User: A tryptophan sits on a strand of my target, the ribosomal silencing factor RsfS from Liquorilactobacillus, near a helix bearing more aromatic residues. How does a 68-residue minibinder meet this surface?

Target: MKNLKLLKTIVNAADDKHAEDIVILDVQQLTAVADQFVIMQADSQRQVQAIAEEIEEKVTAEDYQISQIDGKNSKSWVLIDLGDVIVHIFQTETRKFYNLEKLWSQAPQLDLGQLTE

Starting binder: FSEELIEELRERARSQMRENVRELLEKRDEMSEEEIIEEVKPFMRSFGLAKNEEEAEREIREVIEEFQ

Reply: Its second helix lies against that tryptophan, the target's Trp77, while its first runs past the target's Phe97, Leu103 and Leu30. All structures and binding outcomes here are computed predictions, not measurements. Each mutant is compared with the parent, the best design so far.

User: Binder Phe1 rests on the target's Gln29 and Leu30, Arg12 grazes its Leu103 and Gln106, and Val40 grazes its Tyr98. How does F1D/R12Q/V40Y change predicted affinity?

Reply: It falls sharply, and no reliable pose emerges. Added negative charge or a bulky tyrosine could be responsible, but the substitutions cannot be judged separately.

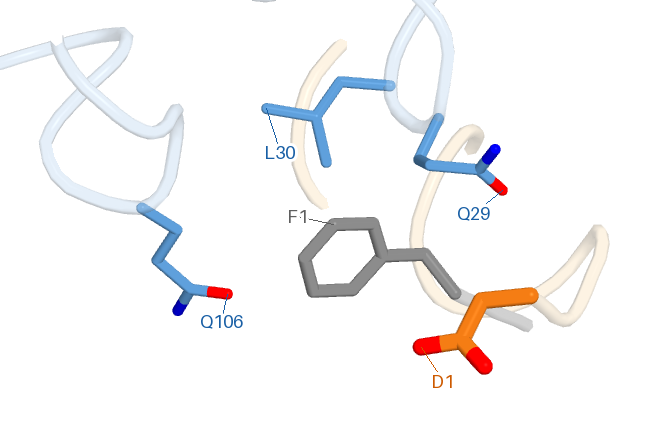
F1D near the target's Gln29, Leu30 and Gln106, with the old side chain gray, the new orange and target residues blue. These views use one predicted model apiece and draw its polar contacts as dashes; only those that persist from model to model count as bonds in the text.

User: Binder Glu39 lies against the target's Tyr98 and hydrogen-bonds to it. Does E39R enhance predicted affinity?

Reply: No, it is diminished, and the placement becomes uncertain. Arginine probably cannot replace a carboxylate that accepts a hydrogen bond from the tyrosine hydroxyl.

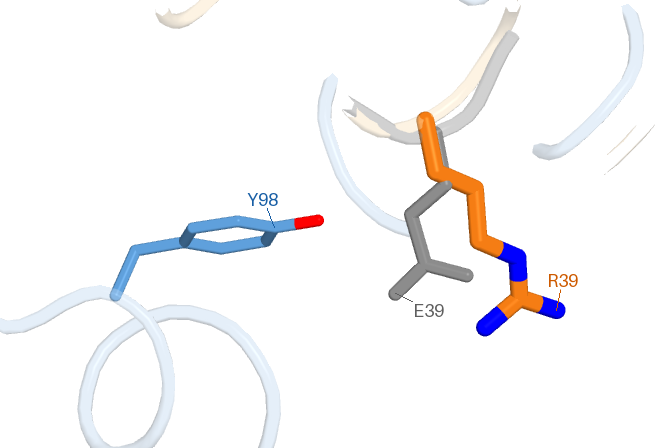
E39R beside the target's Tyr98.

User: Binder Ile6, in the first helix, touches the target's Leu30. Is I6E predicted to bind more strongly?

Reply: Yes, it appears to, and it becomes the parent. Glu6 meets the target's Thr31, hydrogen-bonding to it and to the backbone of Ala32. These bonds to an exposed loop seem to outweigh the packing lost at binder Leu5, Leu9 and Phe43.

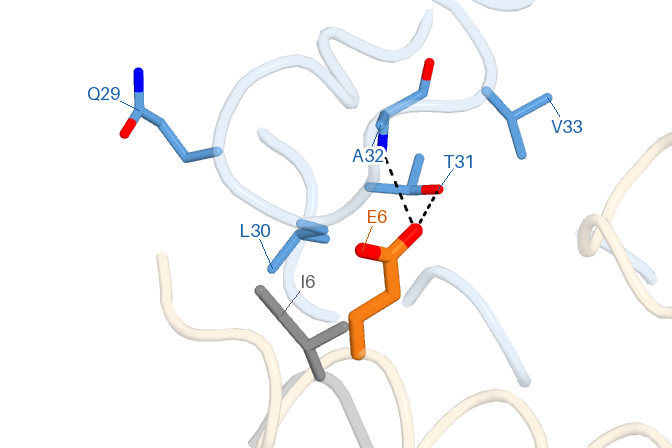
I6E along the target's loop from Gln29 to Val33.

User: Binder Arg45 forms salt bridges with the target's Asp70 and Asp81, hydrogen-bonds to Gln68 and leans on Leu79. What does R45K do?

Reply: Predicted affinity falls. Lysine keeps the other contacts but loses the bridge to Asp70. Arginine's broad guanidinium group can probably span both aspartates where a single amino group cannot.

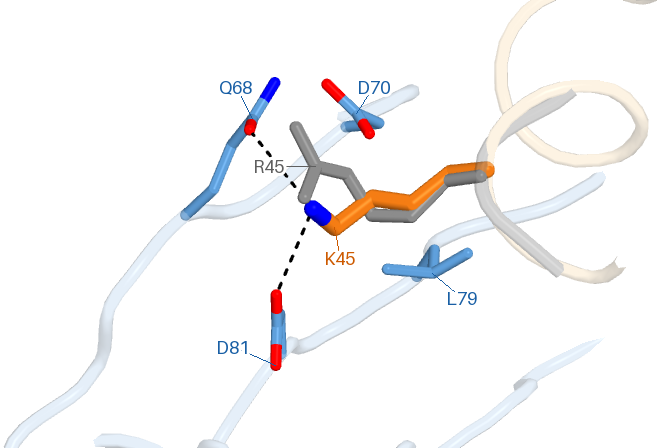
R45K among the target's Gln68, Asp70, Leu79 and Asp81.

User: Binder Gln16 sits against the target's Leu103. Does Q16H improve on the parent?

Reply: No, predicted affinity is diminished. Histidine keeps that contact and adds a hydrogen bond to the backbone of the target's Tyr98, so the contacts do not explain the loss.

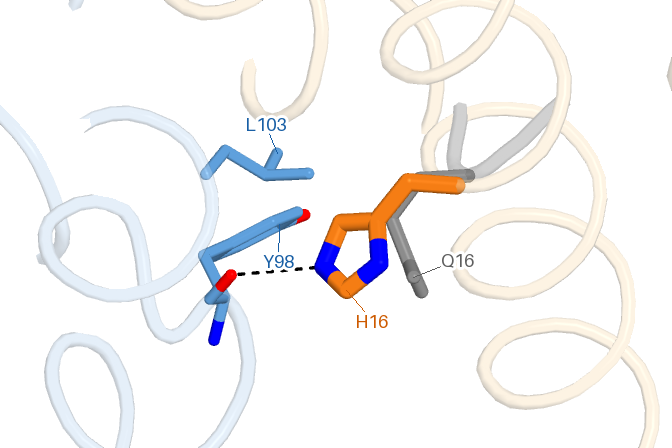
Q16H near the target's Tyr98 and Leu103.

User: Binder Lys27 has no lasting contact with the target. Should K27R bind more strongly?

Reply: No, the prediction is comparable, and the parent stays. Arginine also finds no steady partner and preserves the charge, so the target probably sees little difference.

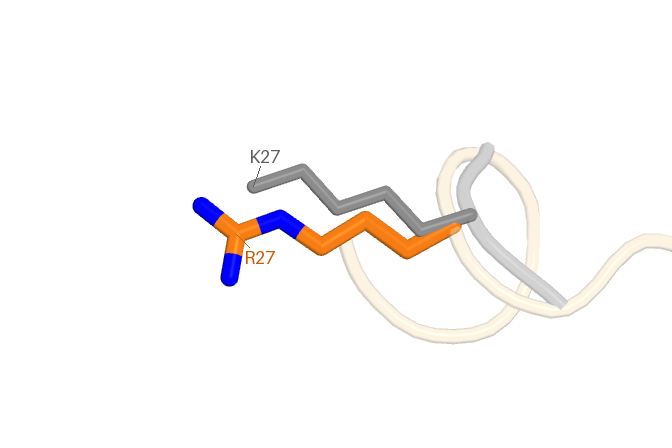
K27R, with no target residue near enough to draw.

User: In this parent, binder Phe1 covers the target's Gln29, Leu30 and Thr31. What follows from F1V?

Reply: Predicted affinity holds steady, so the parent is unchanged. Valine makes no persistent contact, suggesting that the ring at this end of the chain contributes little.

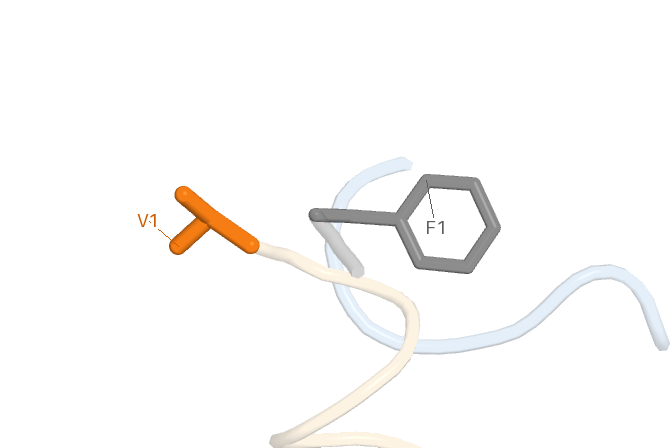
F1V, with the old binder overlaid on the new pose and no target residue near enough to draw.

User: Binder Ser46, in the second helix, touches the target's Phe37. Is affinity enhanced with S46D?

Reply: No, predicted affinity is greatly diminished, with no dependable pose. Burying a carboxylate against a largely nonpolar patch probably costs too much, since it must shed its water.

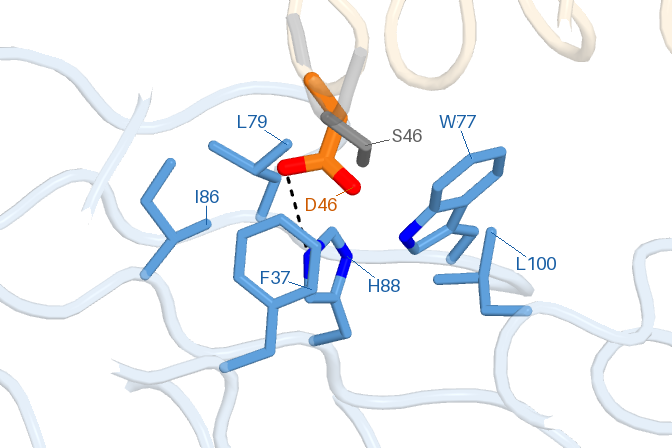
S46D among the target's Phe37, Trp77, Leu79, Ile86, His88 and Leu100.

User: F1V/R28K/S46T alters binder Phe1 on the target's Gln29 to Thr31, Arg28, which has no steady partner, and Ser46 on the target's Phe37. Is stronger binding predicted?

Reply: No, it appears weaker. Val1 touches the target's Thr31, Lys28 stays free, and Thr46 reaches both Phe37 and His88. Binder Leu9 and Phe43 also regain the target's Leu30 and Leu100, respectively. These contacts offer no clear reason for the decline.

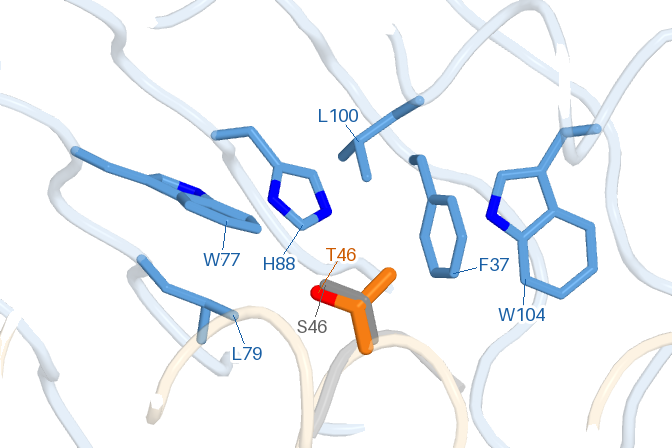
S46T among the target's Phe37, Trp77, Leu79, His88, Leu100 and Trp104.

User: Binder Asn20 lies on the target's Phe97 and Tyr98, Phe1 on its loop, and Arg45 between its aspartates. How does F1I/N20I/R45L fare?

Reply: Predicted affinity drops steeply, and the binder has no convincing placement. Leucine cannot form Arg45's salt bridges, a plausible cause given R45K, though the other substitutions may contribute.

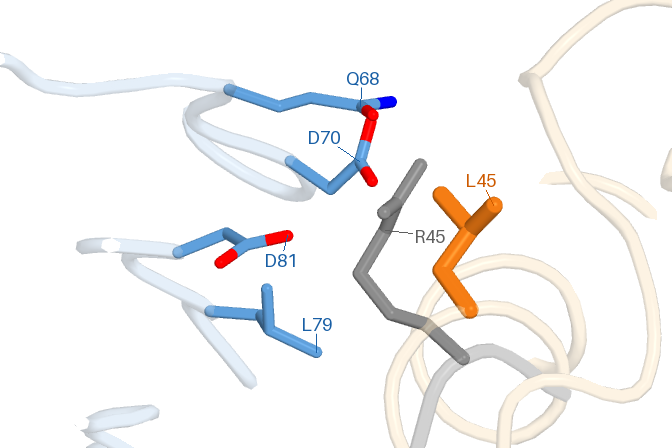
R45L beside the target's Gln68, Asp70, Leu79 and Asp81.

User: Binder Pro42 rests on the target's Trp77 and Leu79, Phe1 on its loop, and Ser46 on its Phe37. Does F1V/P42I/S46T enhance predicted affinity?

Reply: Yes, greatly, and this mutant becomes the parent. Ile42 contacts the target's Asp70 as well as Trp77 and Leu79, Thr46 meets Phe37 and His88, and Val1 touches Thr31. Binder Phe43 regains the target's Leu100.

Isoleucine may cover the strands more fully and suit the helix better than proline. The comparison with F1V/R28K/S46T points toward P42I, but those mutants also differ at position 28, so it is not isolated.

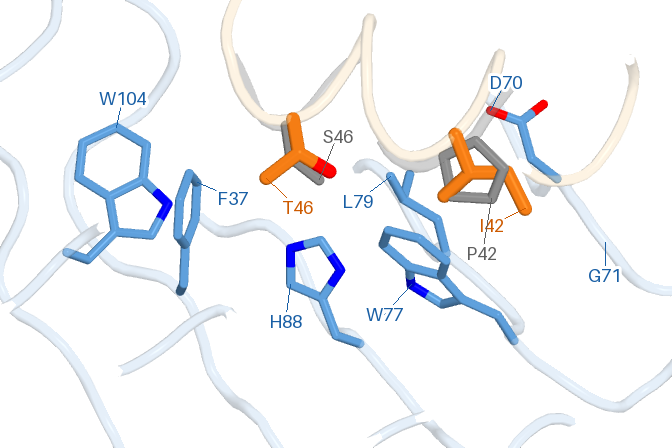
S46T and P42I over the target's Phe37, Asp70, Trp77, Leu79 and His88.

User: Binder Lys27 still lacks a steady partner. Is K27R expected to bind more strongly than this parent?

Reply: No, it appears comparable and is not kept. Arginine now reaches the target's Phe97, but this peripheral contact seems to add little.

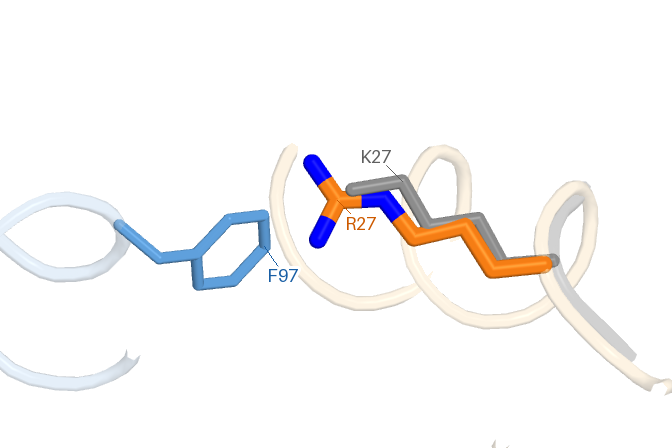
K27R beside the target's Phe97.

User: Binder Val1 touches the target's Thr31, and Phe43 nestles among its Trp77, Tyr98, Leu100 and Leu103. Binder Glu53 hydrogen-bonds to the target's Gln68, near the like charge of Asp70. What does V1N/F43W/E53Y do?

Reply: Predicted affinity holds steady, and the parent remains. Asn1 loses contact, Trp43 keeps the same neighbors, and Tyr53 lies on Gln68 and hydrogen-bonds to Asp70. Binder Leu9 and Thr46 gain packing, while Gln16 leaves the target's Leu103 and Arg45 loses its bond to Gln68. Gains and losses may cancel.

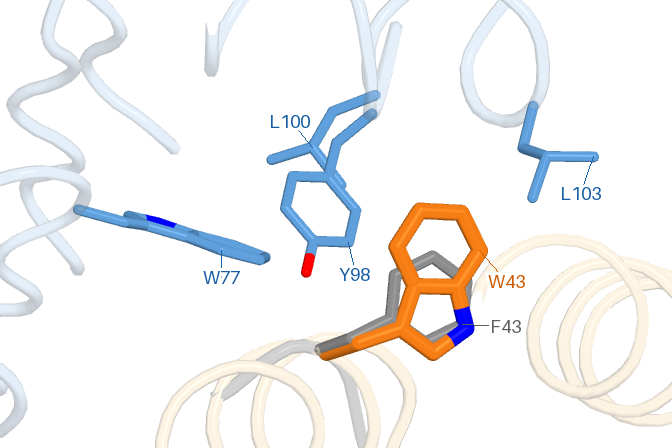
F43W among the target's Trp77, Tyr98, Leu100 and Leu103.

User: Binder Glu23 touches the target's Phe97, Phe43 sits in its aromatic cluster, and Thr46 meets its Phe37 and His88. Is E23F/F43V/T46Y an improvement?

Reply: No, predicted affinity is much diminished, and no trustworthy pose remains. Valine may underfill the cluster while tyrosine crowds position 46, but neither effect is separated from the other or from E23F.

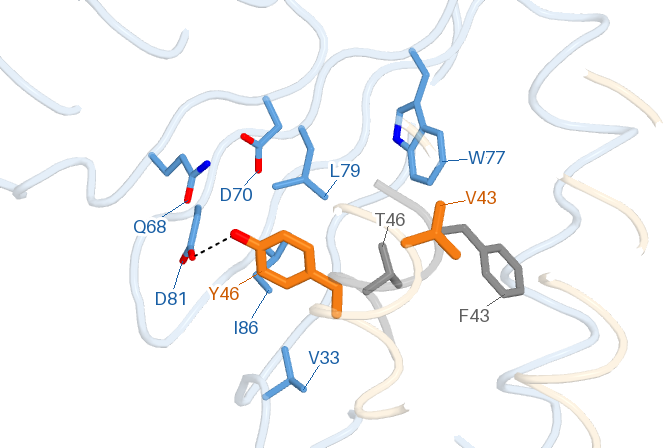
T46Y and F43V near the target's Val33, Trp77, Leu79 and Ile86.

User: V1M/E23I/T46S replaces the binder residues touching the target's Thr31, Phe97, and Phe37 with His88, respectively. Is it predicted to bind more strongly?

Reply: No, it appears comparable, so the parent stands. Met1 spreads over the target's Gln29 to Thr31, Ile23 keeps Phe97, and Ser46 only brushes its surroundings. Either threonine's methyl group matters little or the other substitutions compensate.

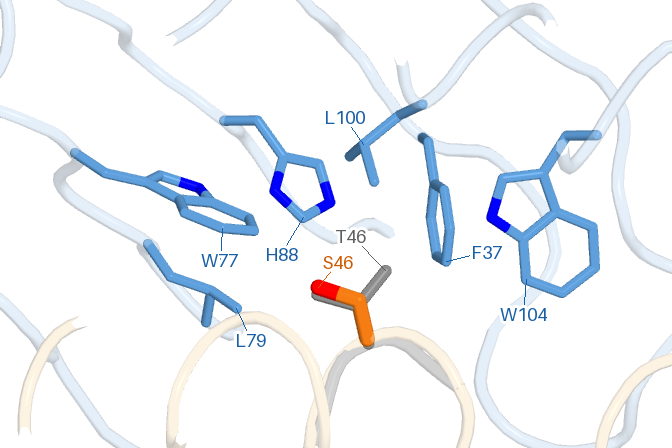
T46S among the target's Phe37, Trp77, Leu79, His88, Leu100 and Trp104.

User: Binder Gln16 touches the target's Leu103, Arg45 bridges its aspartates, and Phe47 lies against its Leu100, Leu103 and Trp104. How does Q16N/R45I/F47M affect predicted affinity?

Reply: It falls a long way. Asn16 keeps Leu103, but Ile45 merely grazes the target's Val33 and Asp70, and Met47 loses Leu100. Binder Glu6 also loses its hydrogen bond to Thr31, and Thr46 leaves Phe37. The missing salt bridges and thinner packing probably share the blame.

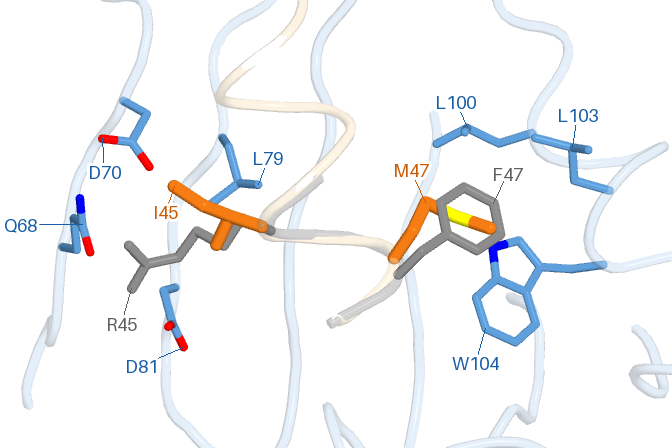
F47M and R45I near the target's Asp70, Asp81, Leu100, Leu103 and Trp104.

User: Binder Glu6 bonds to the target's Thr31 and Ala32, Ile42 covers its Asp70, Trp77 and Leu79, and Phe43 occupies its aromatic cluster. Does E6A/I42N/F43M enhance predicted affinity?

Reply: No, it is severely diminished, without a credible pose. Alanine cannot make the loop bonds, asparagine puts a polar group on a nonpolar patch, and methionine lacks a ring. Any of these could contribute.

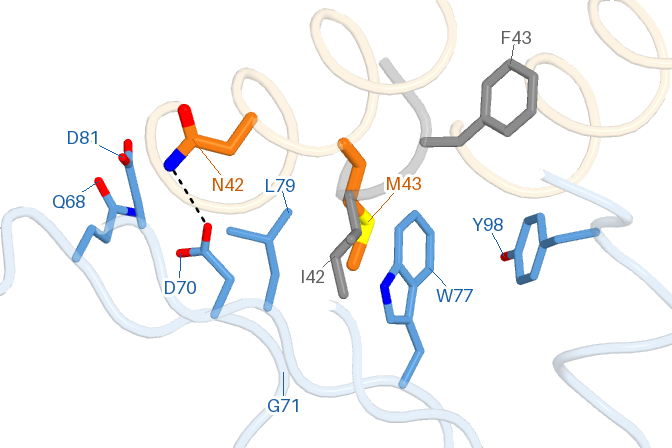
F43M and I42N near the target's Asp70, Trp77, Leu79 and Tyr98.

User: Which design is best overall?

Reply: The one carrying F1V/I6E/P42I/S46T. It is predicted to bind far more strongly than the starting design, with a confidently modeled interface.

Final binder: VSEELEEELRERARSQMRENVRELLEKRDEMSEEEIIEEVKIFMRTFGLAKNEEEAEREIREVIEEFQ

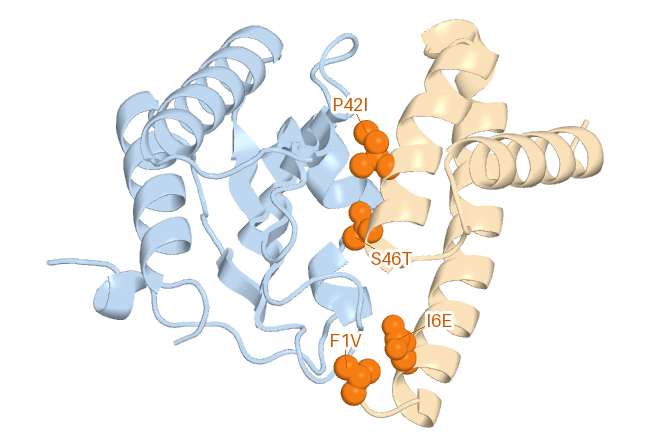
The whole final complex, with the target pale blue, the binder pale orange and side chains that differ from the start as orange spheres.

User: What does this target want from a binder?

Reply: The predictions favor a nonpolar core on the binder's second helix. That means isoleucine at 42 over the target's Trp77 and Leu79, a large aromatic at 43 against Tyr98, Leu100 and Leu103, and phenylalanine at 47 by Trp104, although these preferences come from combined substitutions. Position 46 suits a small, uncharged threonine or serine beside the target's Phe37.

Around that core, single substitutions support binder Arg45 for the target's Asp70 and Asp81, Glu39 for its Tyr98, and Glu6 for its Thr31 and Ala32. Glutamine is preferred to histidine at binder position 16, while positions 1 and 27 tolerate some variation.

The predictions argue against aspartate at 46, arginine at 39 and replacing Arg45, even with lysine. Less certainly, they disfavor a bulky residue at 46, a polar one at 42 and losing the ring at 43.